The target is an LTD domain-containing protein from a marine sediment metagenome.

Target sequence: MDITKFLALWGAIFSTIAITWNIFRDVNDKGKLKIDAMIGEMVPDHTDKDYLVITITNIGRRPVLVKGWGGMKKKNVKGARGIYIIPRGLPRMLKEGEYHMEFTEDLSIISPELEKIHVWDSTGKEWKVSKKNLKCLFKDVQKINPDKNE

Starting minibinder: GDYFFRFEDDDGKNIKVFDEDGNLLYELDSSGSSSFSSSLSSEEREELLEKVRDARRFQRRQIRRRRRRRQ

All structures here are predictions, and every effect on binding is computed from them rather than measured.

## F5E and Q59R

Is predicted binding worse or better with F5E and Q59R? Much worse. Binder F5 originally lies against target Y84 and I86, while binder Q59 hydrogen-bonds to Y84. With charges at both positions, no reliable complex emerges, and either substitution could be responsible.

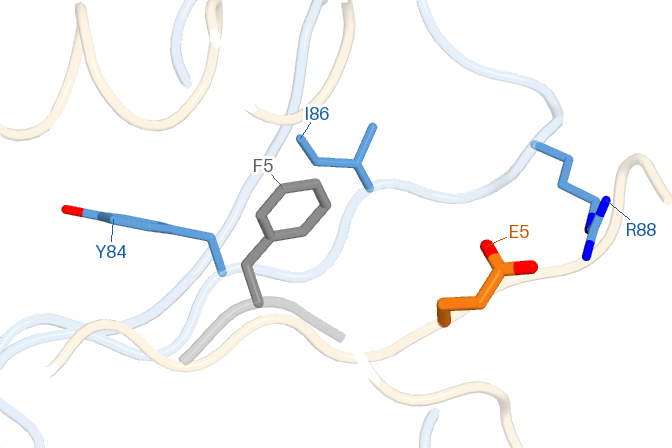
F5E overlaid on the earlier pose, with the old side chain gray, the new one orange and target Y84, I86 and R88 blue. Dashes in these pictures mark polar contacts in a single prediction; only those that persist from model to model count as bonds in the text.

## F5I and R6E

Should we expect F5I with R6E to enhance affinity, reduce it or leave it alone? Enhance it. Binder I5 meets target P87, and its backbone hydrogen bonding shifts from target Y84 to I85. Binder E6 rests against target Y84, whereas the arginine only grazed the target. Isoleucine suits strands, though the credit can't be divided. This becomes the best design so far.

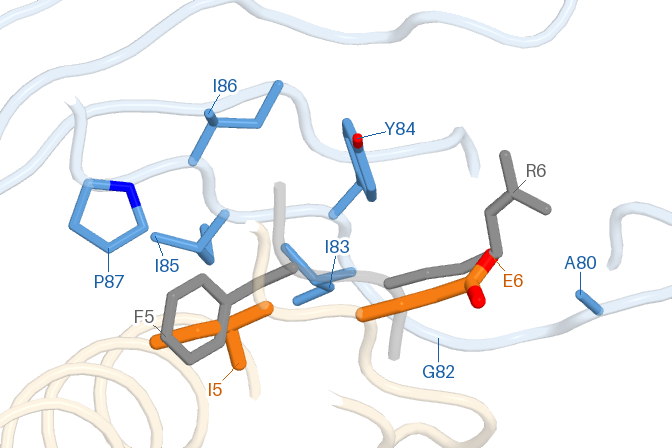
F5I and R6E beside target A80, G82 and I83 through P87.

## R70Q

Is the R70Q mutant predicted to be the better binder? No, it is comparable. Binder R70 sits near target K75, another positive charge. Glutamine removes that pairing and touches the lysine, but brings no clear gain and isn't kept.

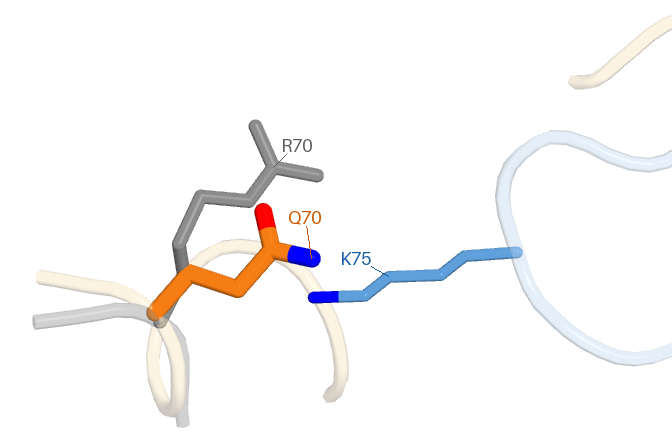
R70Q near target K75.

## R70L

Does modelled binding get worse or better with R70L? Neither. Leucine also leans on target K75. With polar and hydrophobic replacements both neutral, the apparent repulsion probably costs little, and the binder keeps R70.

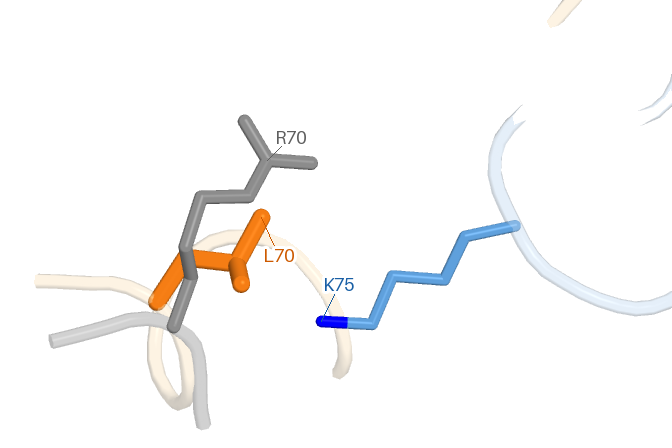
R70L near target K75.

## D2P and E8Q

How do D2P and E8Q affect predicted affinity? They enhance it. Binder D2 had a salt bridge to target R88 but also sat near the negative target E102. Proline gives up both and nestles against target P87. Binder Q8 makes fuller contact with target A80 than the glutamate did. Either could drive the gain, and both carry forward.

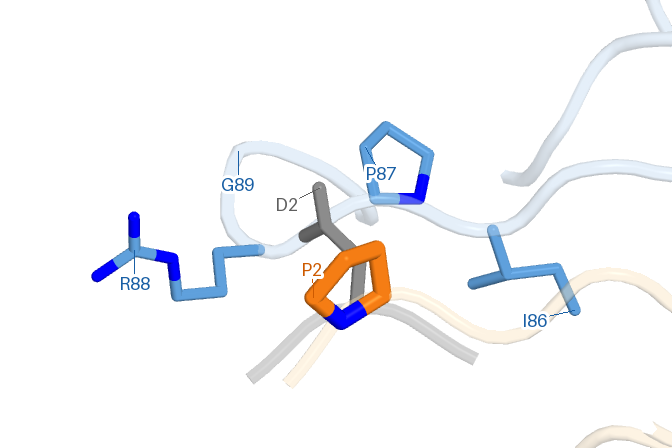
D2P beside target I86, P87, R88 and G89.

## F7M

Is F7M expected to make a better binder? No, a similar one. Methionine preserves the backbone hydrogen bonds to target R81 and G82 and still touches Y84, suggesting that an aromatic ring is optional here. The binder retains F7.

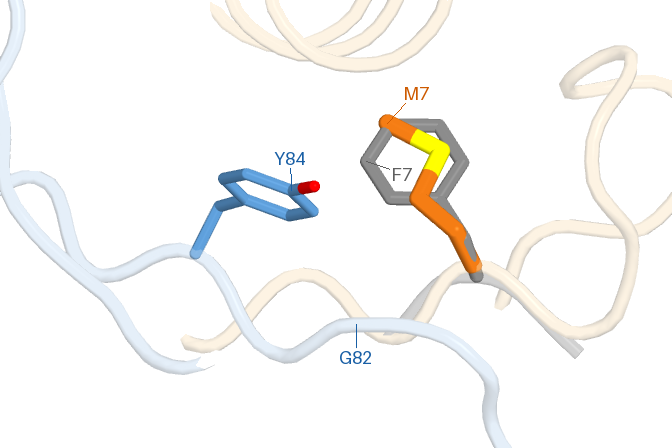
F7M next to target G82 and Y84.

## D54T

Is binding predicted to be worse or better with D54T? Far worse, with no dependable bound structure. On the binder's helix, D54 forms a salt bridge with target K67 and a hydrogen bond with target W120. Threonine lacks the charge and is less comfortable in helices, so it may disturb both contacts.

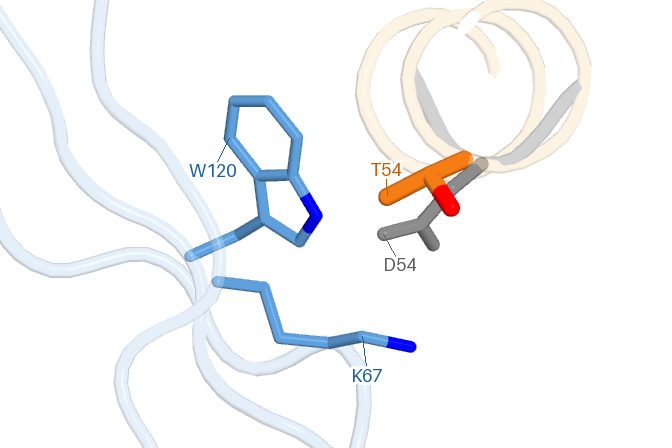
D54T overlaid on the earlier pose, with target K67 and W120.

## D10G

Is D10G enhancing, reducing or neutral for computed affinity? Reducing. Binder D10 reaches from a loop to form a salt bridge with target R81. Glycine has no side chain to offer and only brushes the arginine, so the lost charge pair is the likely cost.

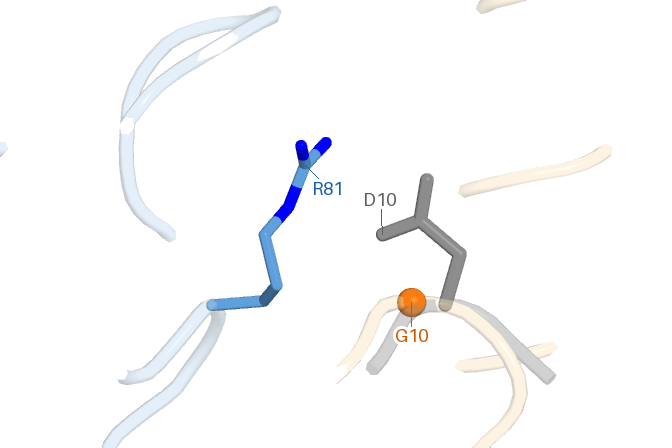
D10G near target R81.

## G1Q and F58Y

Do G1Q and F58Y give the better predicted binder? No, a much worse one, whose position on the target is uncertain. Binder G1 makes little contact, but F58 sits among target Y84, H118, W120 and E126. An extra hydroxyl may fit poorly there, although the paired substitutions leave that unproven.

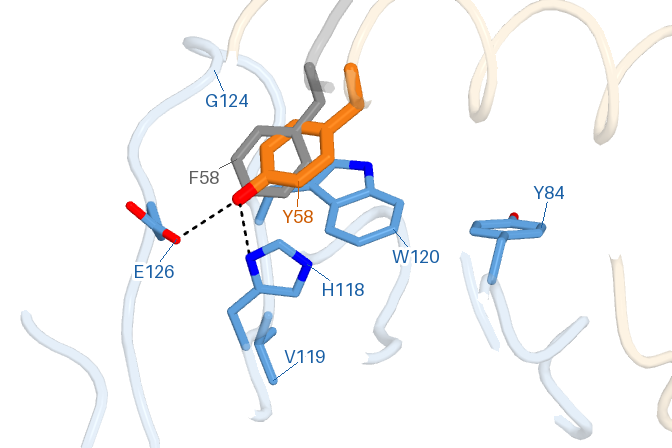
F58Y among target Y84, H118, W120 and E126.

## D54E and Q62K

Is modelled binding worse or better with D54E and Q62K? Much worse, and no convincing complex forms. Binder E54 keeps its charge but lengthens the side chain that met target K67 and W120. Binder Q62 touched target M72 and E126 and hydrogen-bonded to K116, where a second lysine could be repelled. Either change might explain the result.

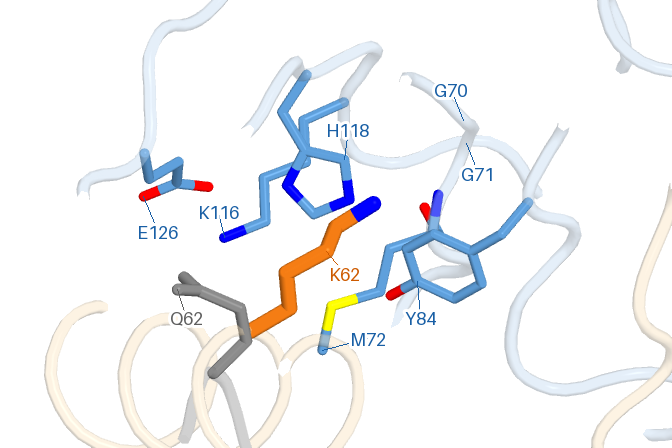
Q62K overlaid on the earlier pose, with target M72, K116, H118 and E126.

## Q59Y

What does Q59Y do to predicted affinity? It enhances it greatly. Binder Q59 touched only target Y84, while tyrosine spreads across R81, G82 and Y84. The broad ring plausibly covers surface that glutamine left open, outweighing the loss of binder Q62's hydrogen bond to target K116. This is now the best design so far.

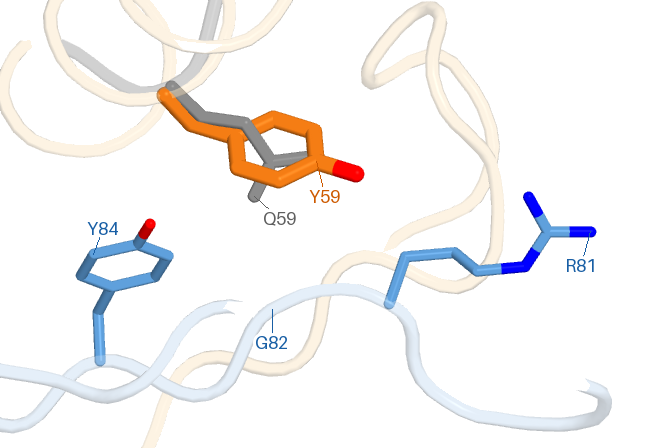
Q59Y against target R81, G82 and Y84.

## I5Y and A55W

Is the mutant with I5Y and A55W predicted to bind better? No, far worse. Binder W55 extends alanine's contact with target W120 to G82 and Y84. However, position 5 loses the backbone hydrogen bond it makes to target Y84 in the best design so far, and binder Y3 and F7 lose theirs to target I86 and R81. The added bulk may pry the paired strands apart.

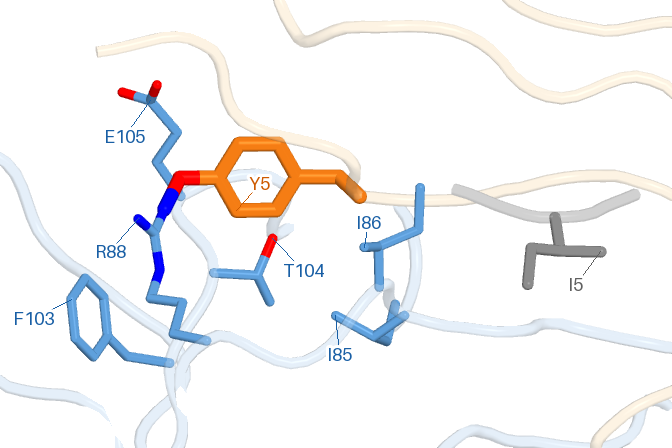
I5Y near target I85, I86 and T104, with the old binder overlaid on the new pose.

## F58P and R66Y

Should binding be worse or better with F58P and R66Y? The prediction is much worse, with no trustworthy pose. Proline removes binder F58's ring from its aromatic neighbors on the target and may kink the helix. Tyrosine cannot reproduce binder R66's salt bridge to target E115. Both are plausible culprits.

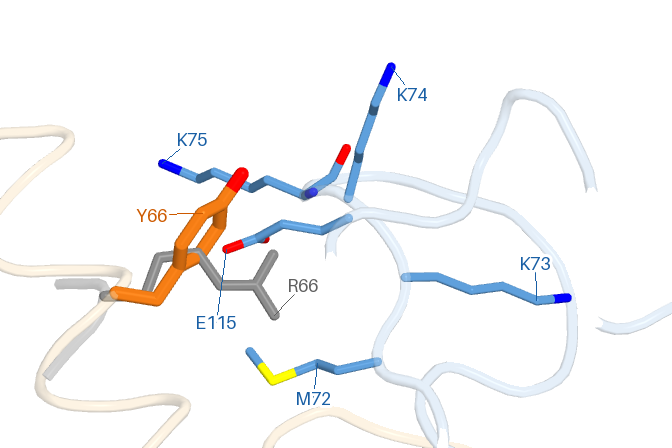
R66Y overlaid on the earlier pose, with target K73, K75 and E115.

## F4R

Does F4R raise, lower or preserve computed affinity? It raises it. Binder F4 rested on target I85. Arginine keeps that contact, adds I83 and forms a salt bridge with D106. Its long carbon stem and charged tip seem well matched to hydrophobic residues beside an acid. R4 joins the best design so far.

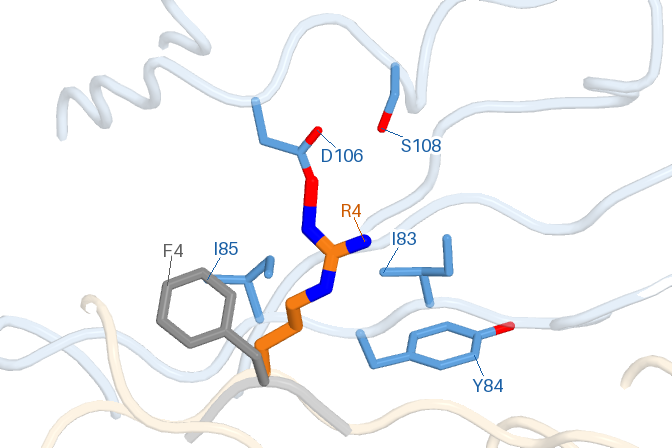
F4R with target I83, I85 and D106.

## I5A and D10G

Do I5A and D10G make the better binder in the prediction? No, a far worse one. Binder A5 still pairs with the backbone of target Y84, but G10 loses the salt bridge to target R81, and binder P2 leaves target P87 and R88. D10G alone was milder in an earlier design, hinting that alanine adds to the damage.

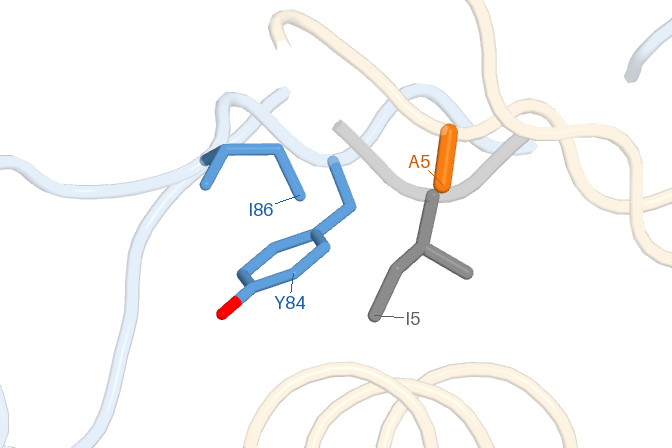
I5A beside target Y84 and I86.

## R4Y and E6A

Is predicted binding worse or better with R4Y and E6A? Far worse. Binder Y4 loses the salt bridge to target D106 and pairs with the backbone of I86. Binder position 6 trades target A80 and I83 for backbone pairing with Y84. The strand appears to slip by one residue, though neither substitution can be singled out.

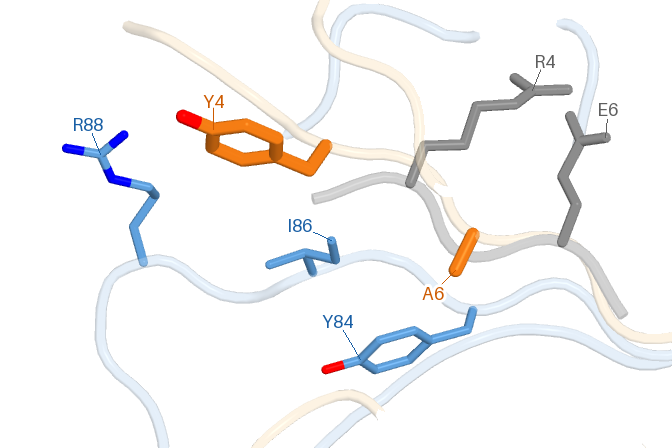
R4Y and E6A near target Y84, I86 and R88, with the old binder overlaid on the new pose.

## I5Q

Is I5Q expected to enhance affinity, reduce it or be neutral? Reduce it sharply. The backbone hydrogen bond to target Y84 survives, but binder P2, E6 and F7 lose contact with target P87, I83 and Y84, respectively. Isoleucine's branched, hydrophobic side chain may hold the strand in shape better than glutamine can.

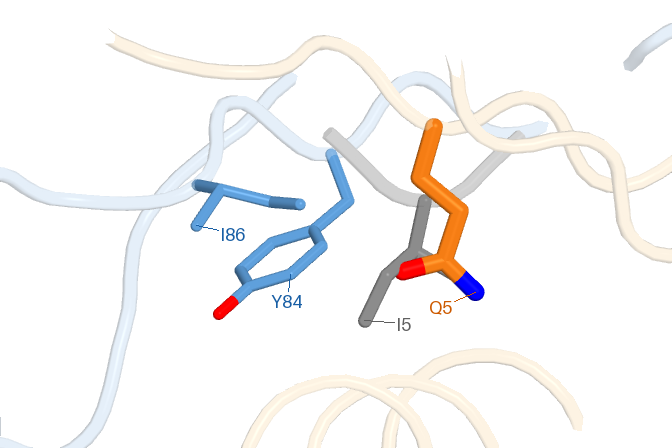
I5Q beside target Y84 and I86.

## R4F and Y59M

Is the mutant with R4F and Y59M the better predicted binder? No, it is much worse. Binder F4 retains target I85 but loses I83 and the D106 salt bridge. Binder M59 keeps target Y84 but gives up R81 and G82. Both losses probably matter, since each reverses contacts that came with an earlier gain.

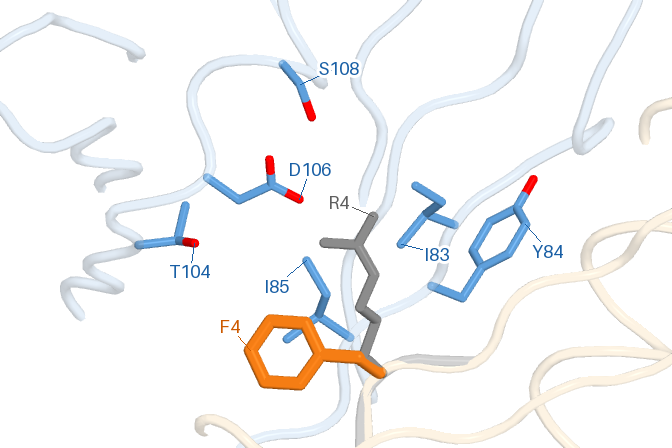
R4F near target I83, I85 and D106.

## R4N

Does R4N make modelled binding worse or better? Worse. Asparagine only skims target Y84 and I85. It seems too short to cover I83 and has no charge to pair with D106, so the binder keeps R4.

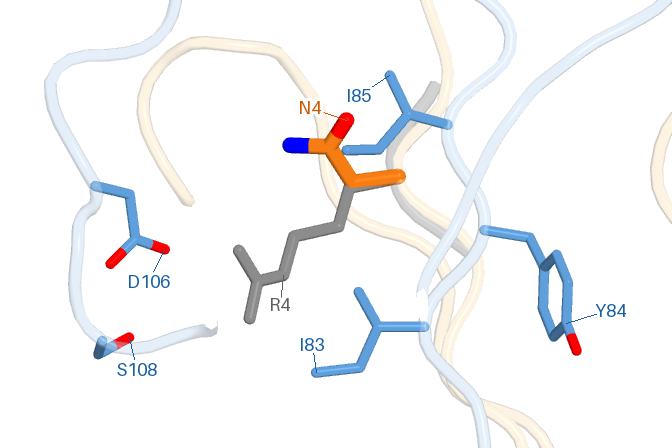
R4N near target I83, Y84, I85 and D106.

## What this target wants

The best design overall carries D2P, F4R, F5I, R6E, E8Q and Q59Y. It has a confidently modelled interface and is predicted to bind far better than the starting design.

Final sequence: GPYRIEFQDDDGKNIKVFDEDGNLLYELDSSGSSSFSSSLSSEEREELLEKVRDARRFYRRQIRRRRRRRQ

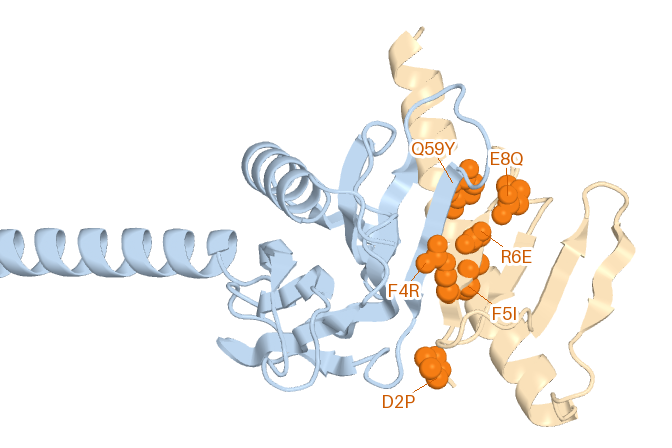
The final complex, with the target pale blue, the binder pale orange and the substituted side chains as orange spheres.

The predictions favor a binder strand that pairs with the target's backbone from R81 to I86. Binder position 4 does best with a long, positive side chain that crosses target I83 and I85 to reach D106. Position 5 favors isoleucine, position 7 accepts phenylalanine or methionine, and position 10 benefits from an acid facing target R81. Binder P2, E6 and Q8 also make contact, but their gains came only in pairs of substitutions.

On the binder's helix, the predictions favor aspartate at 54 for target K67 and W120, and tyrosine at 59 across target R81, G82 and Y84. Binder F58, Q62 and R66 look worth preserving, though none was changed alone, while position 70 is tolerant.

They argue against removing the charges at binder positions 4, 10 and 54, placing glutamine at 5, or enlarging 5 and 55 together. Extra contact appears to help most when it leaves the strand pairing intact.